A minibinder for adenosylcobinamide kinase

The surface this minibinder covers on adenosylcobinamide kinase runs from a polar pocket near the enzyme's N terminus to a patch of tyrosines and aliphatic side chains, flanked by an exposed tryptophan and acidic loops. The binder has 67 residues and lays its second helix across the middle of this site, with its first and third helices at the edges. Every structure described here, and every gain or loss in binding, is a computational estimate rather than a measurement.

Target sequence: MFTLVIGGAASGKSEYAESRVVRLPGRRIYLATMRPWDQECRARIARHRRLRQDKGFETLERYTDLAGAEVPAGANVLLECMSNLTANELYDPEGGGQEAVLRGVDALLARCGHLTVVTNEVFSGGTACEEDTLRYLRALARINRLLAARADTVAEVICGLPNYLKGGPLP

Starting binder sequence: LDRASRILADLLSPFFRSGSSGIRLLAATFLANAMNDEDPDPALSAEERARRIMRRFRPNLRPLRRR

The two are predicted to dock like this:
């Protein structure tokens, strides 16, 4: 089972995604793709990790090459988020580009019980950016489209409320 | 994109043009983090939020710049 959760900043998408995963029986793996760059980032990561641990999530940090992530077979995985993973795969010297993102997702799908992926919507409302910035945003948009095609459920979260573009809420 | 992330993308554009993959990674990471901010301070305008992010971004450039 594959659920894609799409939203913007302050959309409530992360809380929505967590709420769906906690309803599932079995192990809960939070697959964290954000690198800590400064003290504020490290403090936020630590706080959110504790809050998720209280919900029964085990945190696995992996920044590139998700095919190699040591996810327990049949675990329910929450991948947060595709924006960070895409940045890492495109620009990290060890990154494998957009194709490594897709290979990683396909490997997770083969291993997970349920995969939930959180991502950002990037082009609603128009985006006038310099070409090199657009290259990143276009890559993320392409990945989102390809993931949406693979997903059983696609939920867009606005103001904390899911709008199902594909499929619907699962028990 | 939310308004703060659009402003930030404009401010980060010179760094997306960098020949350094490390600087491009830093720029993309800070933009991604802004897009994923679930708890923005409601007292700050989009402009103020973007400026605060740039103040955190710039010190991280020093280890990545060639001088």

With Phe16→Tyr, Arg24→Lys and Asn36→Ser, predicted binding suffers badly relative to the starting design. Binder Ser36 keeps the hydrogen bond to target Asn120 but loses the one to Lys13, along with the packing against Cys81. Binder Tyr16 gives up target Tyr136, while Lys24 still meets target Tyr91. Serine may be too short to span the polar pocket, although the whole pose shifts and no single mutation can be blamed.

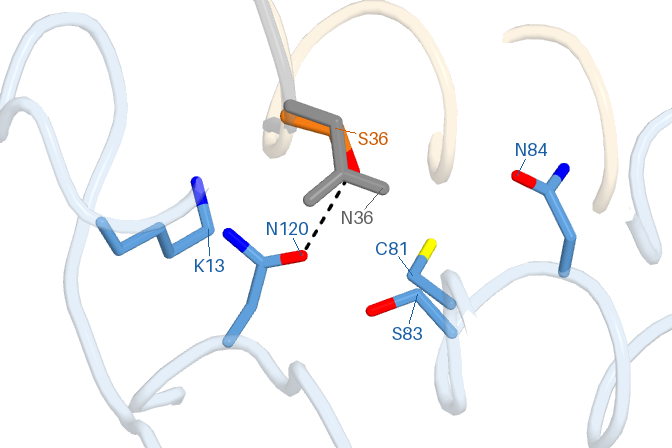
Asn36→Ser, with the old side chain in gray, the new one in orange, and target Lys13, Cys81 and Asn120 among the residues in blue. In every panel, a dashed line is a polar contact in that particular model; a bond that most other predictions lack is treated as absent in the text.

The Ser21→Asp, Phe30→Leu mutant, set against the starting design, is predicted to be a weaker binder. Binder position 21 only grazes target Tyr91 in either form. Leu30 still lies against target Trp37, which loses binder Thr29 and gains Arg56 as a neighbor. An aromatic ring may support the tryptophan better than leucine does, but the added charge could also matter.

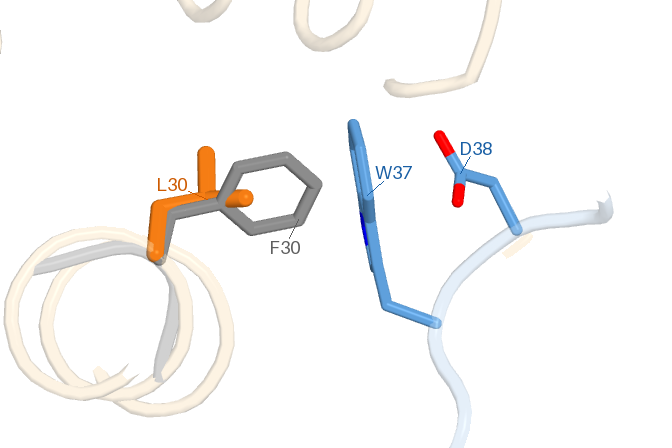
Phe30→Leu beside target Trp37 and Asp38.

Together, Thr29→Val and Arg56→Glu push predicted binding sharply downward. The mutant has no reliable placement on the target. Originally, binder Thr29 rests on target Trp37, and binder Arg56 forms salt bridges with target Asp38 and Glu40. Glutamate would probably be repelled by those acids, and valine removes a hydroxyl beside the tryptophan.

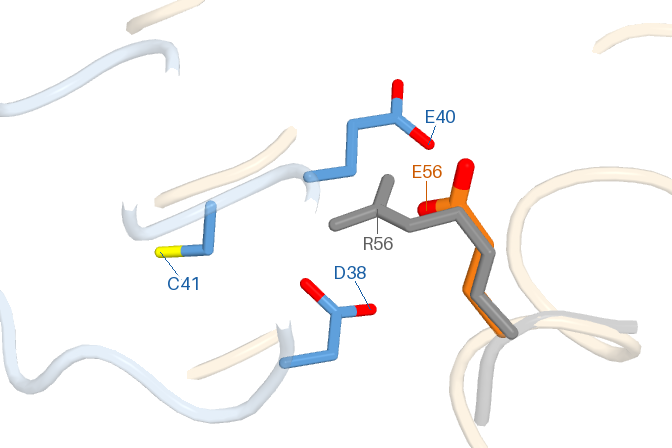
Arg56→Glu laid onto the earlier pose, with target Asp38, Glu40 and Cys41.

In the Leu26→Lys, Asp37→Phe mutant, modelled recognition of the target is far poorer, and the bound arrangement is uncertain. Binder Leu26 normally helps cover target Trp37, while binder Asp37 bonds backbone to backbone with target Ala10 and pairs with Arg44. Putting a charge at a hydrophobic contact and a ring at a charged one plausibly mismatches both sites.

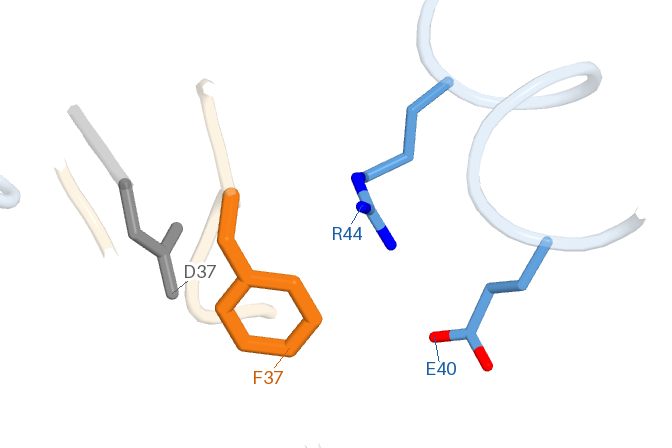
Asp37→Phe near target Glu40 and Arg44.

The combination of Phe16→Ile, Arg24→Gln and Leu31→Tyr strongly disfavors computed binding. In the starting design these binder positions surround the target's tyrosines, with Arg24 on Tyr91 and both Phe16 and Leu31 on Tyr136. Reshaping them all may spoil that fit, though there is no dependable pose to show how.

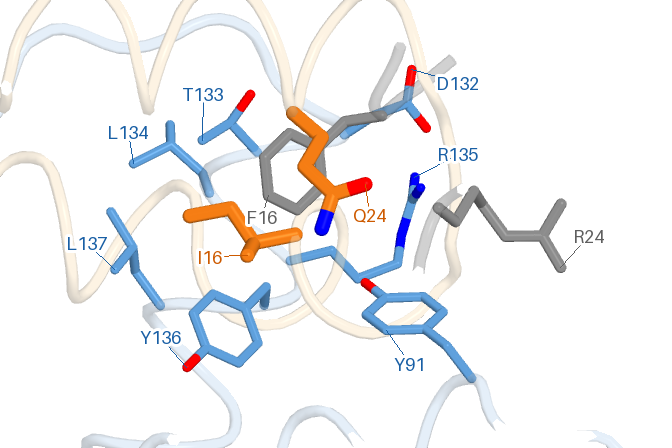
Phe16→Ile and Arg24→Gln laid onto the earlier pose, with target Tyr91, Asp132, Thr133 and Tyr136.

With Arg24→Leu and Ala28→Met, binding is expected to suffer greatly. Binder Leu24 retains target Tyr91. Met28 touches target Tyr91 and Tyr136 but loses the contact alanine makes with Ala87, and binder Phe16 comes off Tyr136. This suggests that a small residue at position 28 lets the helix sit close, although its effect is not isolated here.

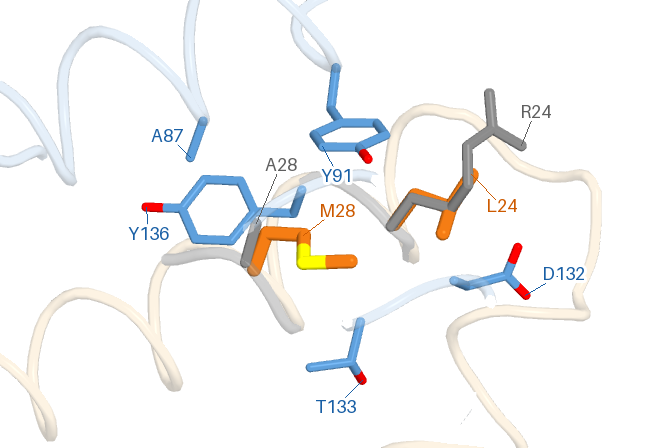
Ala28→Met and Arg24→Leu among target Ala87, Tyr91 and Tyr136.

The Asp2→Leu, Ser21→Ile, Met35→Tyr mutant is predicted to be a much weaker binder than the starting design, and it cannot be placed with confidence. Binder Asp2 originally touches target Ala9, and Ser21 is peripheral. Binder Met35 is more deeply engaged, making backbone hydrogen bonds to target Ala9 and Asn120 and packing against Asn120 and Tyr136. A rigid ring may not fit where flexible methionine does.

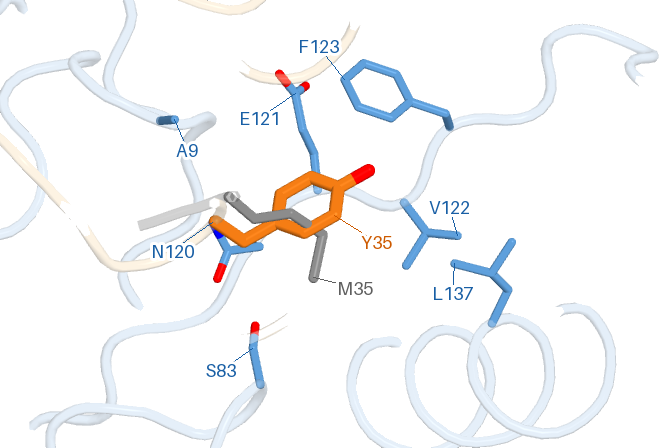
Met35→Tyr with target Ala9, Asn120, Val122 and Leu137.

Thr29→Ser pushes predicted binding upward, and this mutant becomes the best design so far. Binder Ser29 stays against target Trp37 and adds a hydrogen bond to it, perhaps because losing the methyl group frees the hydroxyl to turn. Binder Leu25 also reaches target Arg35, and binder Asn33 and Asn36 gain backbone hydrogen bonds with target Arg44. Some contacts with target Gly12, Ser14 and Cys81 lapse. Ser29 is carried forward.

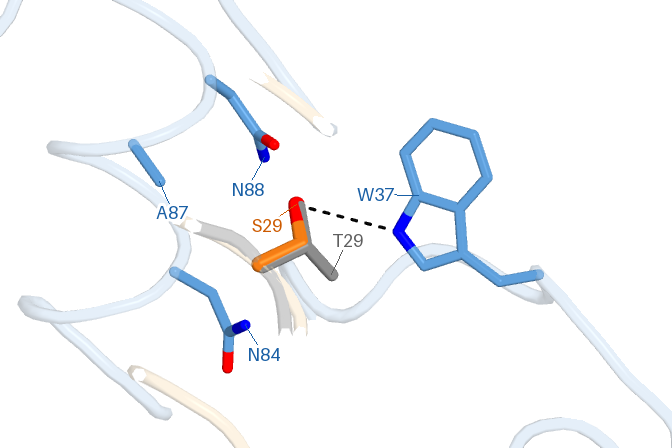
Thr29→Ser with target Trp37, Asn84, Ala87 and Asn88.

In the Ala28→Asp mutant, computed recognition is far poorer than in the best design so far, and no trustworthy pose emerges. The binder's alanine nestles among target Ala87, Tyr91 and Tyr136. Aspartate would probably bury a charge there without a partner. Like the methionine result, this points to a need for something small and nonpolar.

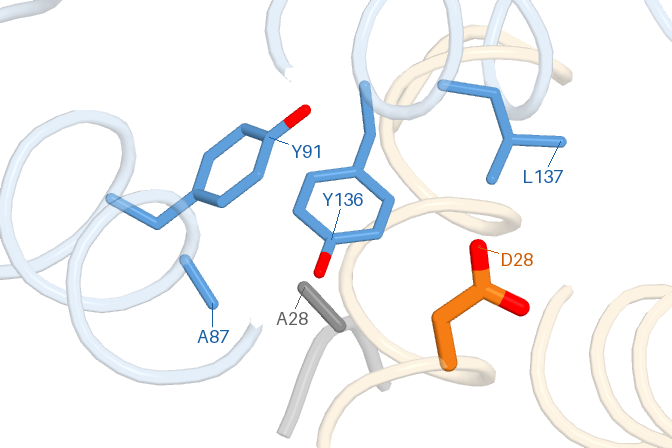
Ala28→Asp laid onto the earlier pose, among target Ala87, Tyr91, Tyr136 and Leu137.

Introducing Leu25→Ile, Arg56→Ile and Asn60→Phe heavily disfavors predicted binding. Binder Ile25 loses target Arg35 and Trp37 while picking up Asn88, and Ile56 cannot form the salt bridges to target Asp38 and Glu40. Binder Phe60 adds packing against target Trp37 and Asp38, but apparently too little to offset those losses.

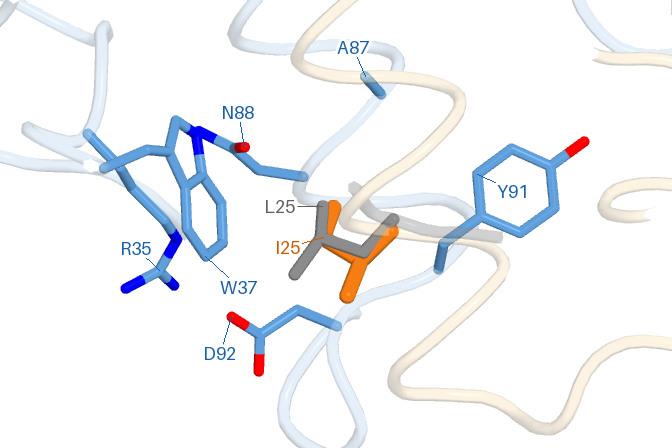
Leu25→Ile with target Arg35, Trp37, Asn88, Tyr91 and Asp92.

As for Leu25→Tyr, Phe30→Asp and Asn60→Met, modelled binding suffers severely. Binder Tyr25 keeps leucine's partners and adds hydrogen bonds to target Arg35, Asn88 and Asp92. However, neither Asp30 nor Met60 holds a lasting contact, so target Trp37 is deprived of its aromatic neighbor. That loss may outweigh the new bonds, and the value of tyrosine alone remains unknown.

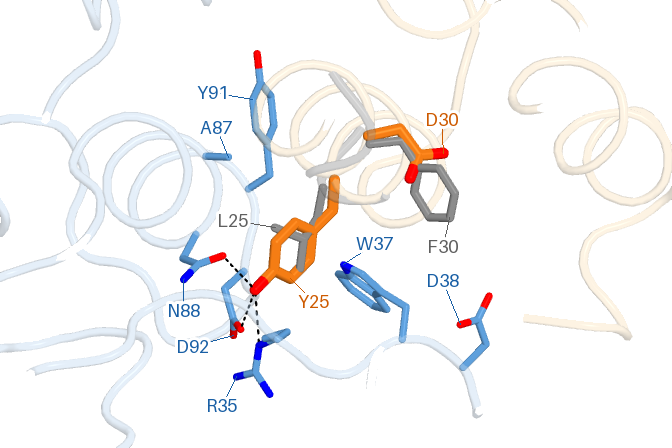
Leu25→Tyr and Phe30→Asp with target Arg35, Trp37, Asn88 and Asp92.

The Asp2→Ser, Arg17→Gln mutant, set against the best design so far, is a much weaker binder by prediction. Binder position 2 makes only glancing contact before and after. Arg17 pairs with target Glu130 and leans on Asp132, whereas Gln17 engages nothing consistently. The shorter, neutral side chain seems less suited to this acidic edge, though the two mutations are not separated.

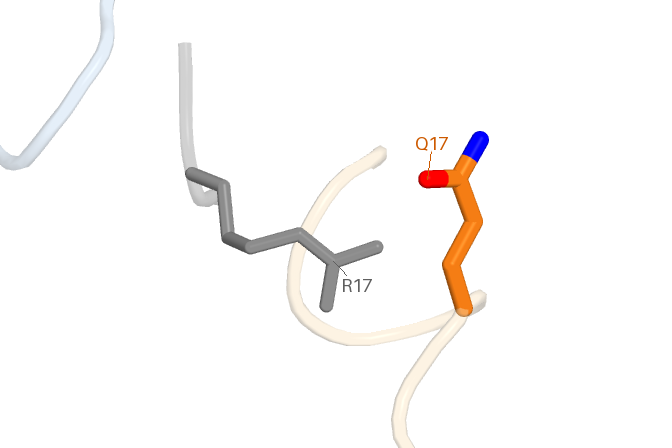
Arg17→Gln, with the old binder laid onto the new pose and no target residue near enough to draw.

Leu1→Ala with Asn33→Asp drives expected binding far downward and leaves the pose unresolved. Binder Leu1 had been packing against target Val122 and bonding to its backbone. Binder Asn33 had been touching target Met34, with a hydrogen bond to Asn84 and a backbone one to Arg44. Alanine offers less hydrophobic surface, and aspartate replaces an amide donor with a charge, so either could be responsible.

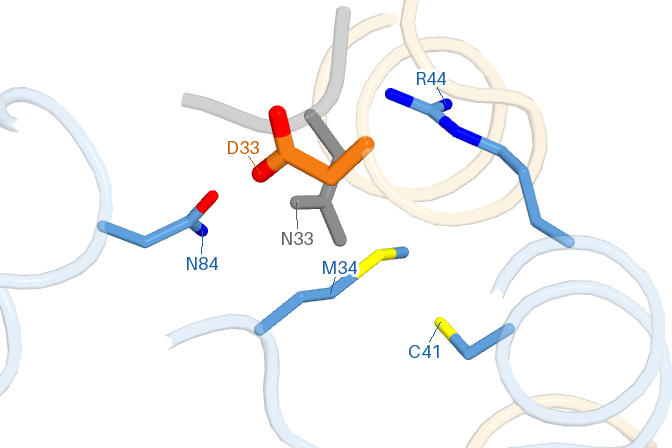
Asn33→Asp laid onto the earlier pose, with target Met34, Cys41, Arg44 and Asn84.

In the Leu25→Ala, Glu38→Ala mutant, predicted recognition is poorer. Binder Ala25 keeps target Trp37, Tyr91 and Asp92 but falls short of Arg35. Binder Ala38 forfeits the salt bridge to target Lys13 and the hydrogen bonds to the backbone of Ser11 and Gly12. A carboxylate probably suits that loop and its lysine better than a methyl group, although contacts elsewhere also slip.

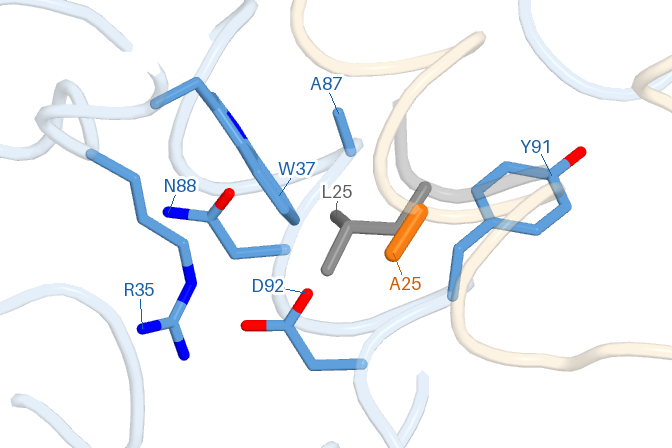
Leu25→Ala with target Arg35, Trp37, Tyr91 and Asp92.

Within the binder, Arg6→Ile, Arg17→Tyr and Arg24→Ile strongly disfavor modelled binding, and no convincing complex forms. Beforehand, Arg6 just brushes target Gly126, Arg17 pairs with target Glu130, and Arg24 lies along target Tyr91. Removing so much positive charge may weaken attraction to the acidic side of the site.

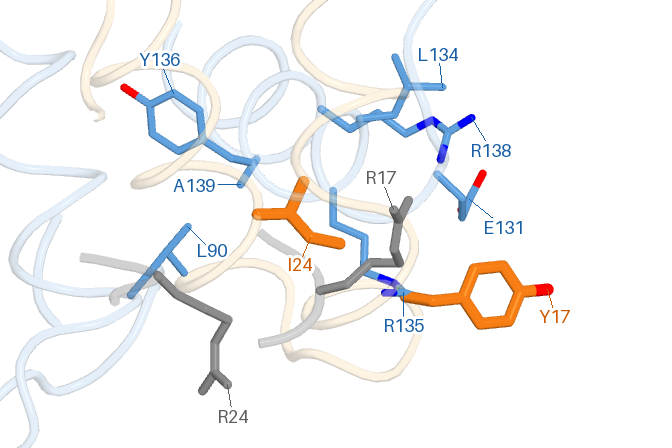
Arg17→Tyr and Arg24→Ile laid onto the earlier pose, with target Leu90, Glu131, Arg135 and Tyr136.

With Ser13→Ala and Pro63→Arg, predicted binding improves, and both mutations join the best design so far. Binder Ala13 touches target Glu130 just as serine does, and Arg63 comes within grazing distance of target Trp37 and Asp38. Binder Ala9 now meets target Thr133, and binder Asp10 bonds to the backbone of target Glu130, although this brings like charges together and the Arg17 salt bridge disappears. These mixed contacts do not clearly explain the gain. Both new residues favor helices more than the old ones, so a steadier binder is one possibility.

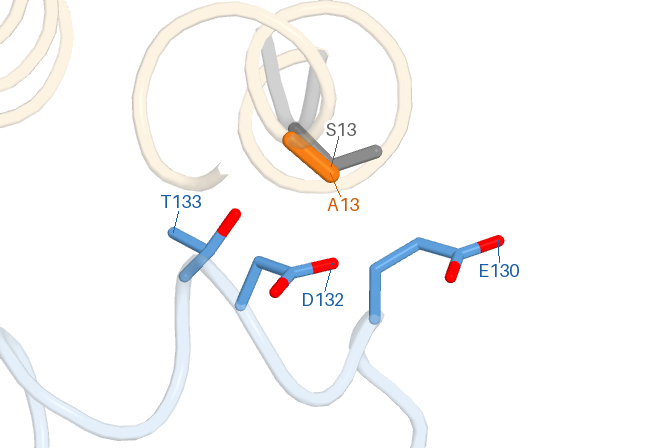
Ser13→Ala beside target Glu130, Asp132 and Thr133.

The Leu31→His, Asp37→Glu mutant is computed to be a weaker binder than the best design so far. Binder Glu37 preserves the backbone hydrogen bond with target Ala10, but His31 only skims target Tyr136 and Leu137, where leucine rests against the tyrosine. Lost hydrophobic packing is a plausible cause, and the return of the salt bridge between binder Arg17 and target Glu130 does not compensate.

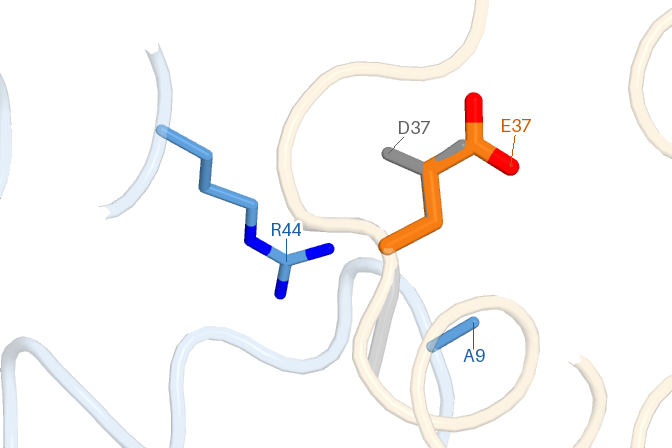
Asp37→Glu with target Ala9 and Arg44.

Leu1→Met, Phe15→Tyr and Arg67→Gln together push predicted binding upward, and all are kept. Binder Met1 packs against target Val122 as well as Leu137, and its backbone hydrogen bond moves from Val122 to Ser124. Binder Met35 also reaches Val122, and Arg17 regains target Glu130, while the recently gained contacts of binder Ala9 and the Asp10 hydrogen bond are lost. Positions 15 and 67 make no persistent contact before or after. Met1 is thus the likeliest contributor, but indirect effects of the other two cannot be excluded.

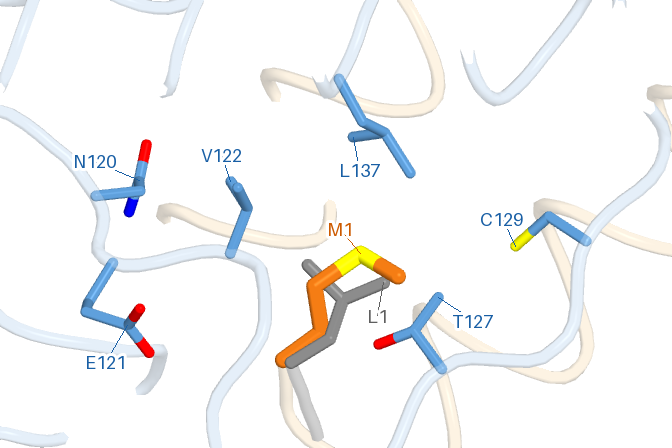
Leu1→Met with target Asn120, Val122, Thr127, Cys129 and Leu137.

The best design overall carries Leu1→Met, Ser13→Ala, Phe15→Tyr, Thr29→Ser, Pro63→Arg and Arg67→Gln. It is predicted to bind far better than the starting design, with a confidently modelled interface.

Final binder sequence: MDRASRILADLLAPYFRSGSSGIRLLAASFLANAMNDEDPDPALSAEERARRIMRRFRPNLRRLRRQ

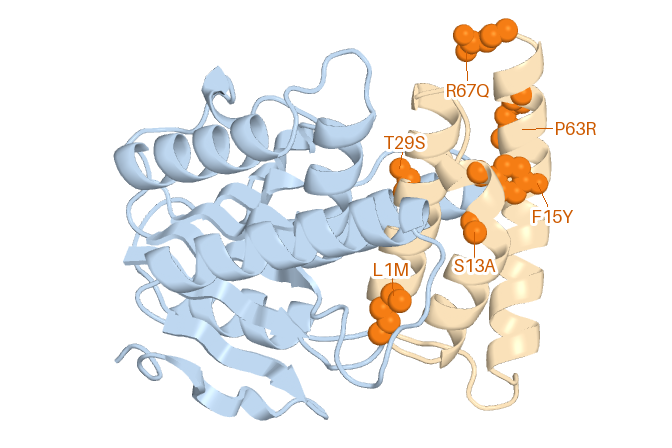
The whole final complex, with the target in pale blue, the binder in pale orange and the side chains that differ from the start as orange spheres.

The predictions favor a binder whose second helix fits closely against the target's aromatic residues. Target Trp37 is best served by hydrophobic Leu25, Leu26 and Phe30 around a small hydroxyl at Ser29, the only improvement traced to a single mutation. Target Tyr91 and Tyr136 favor a small, nonpolar Ala28, with binder Phe16, Arg24 and Leu31 packed around it. Flexible methionines at binder positions 1 and 35 suit the patch at target Val122, and helix-forming residues appear useful at 13 and 63.

In the polar pocket, the predictions favor binder amides at Asn33 and Asn36, bonding to target Asn84, Lys13 and Asn120. These are followed by binder Asp37, whose backbone holds target Ala10, and an acidic Glu38, whose partners vary and end up as target Arg47 and His48. At the edges, binder Arg56 complements target Asp38 and Glu40, and binder Arg17 faces target Glu130, although that salt bridge comes and goes. The clearest thing to avoid is an acid at position 28. Mutants with several changes also argue, less specifically, against added bulk at 28 or 35, charges in place of the hydrophobic residues around target Trp37, a polar residue at 31, and removal of the arginines that face the acidic loops.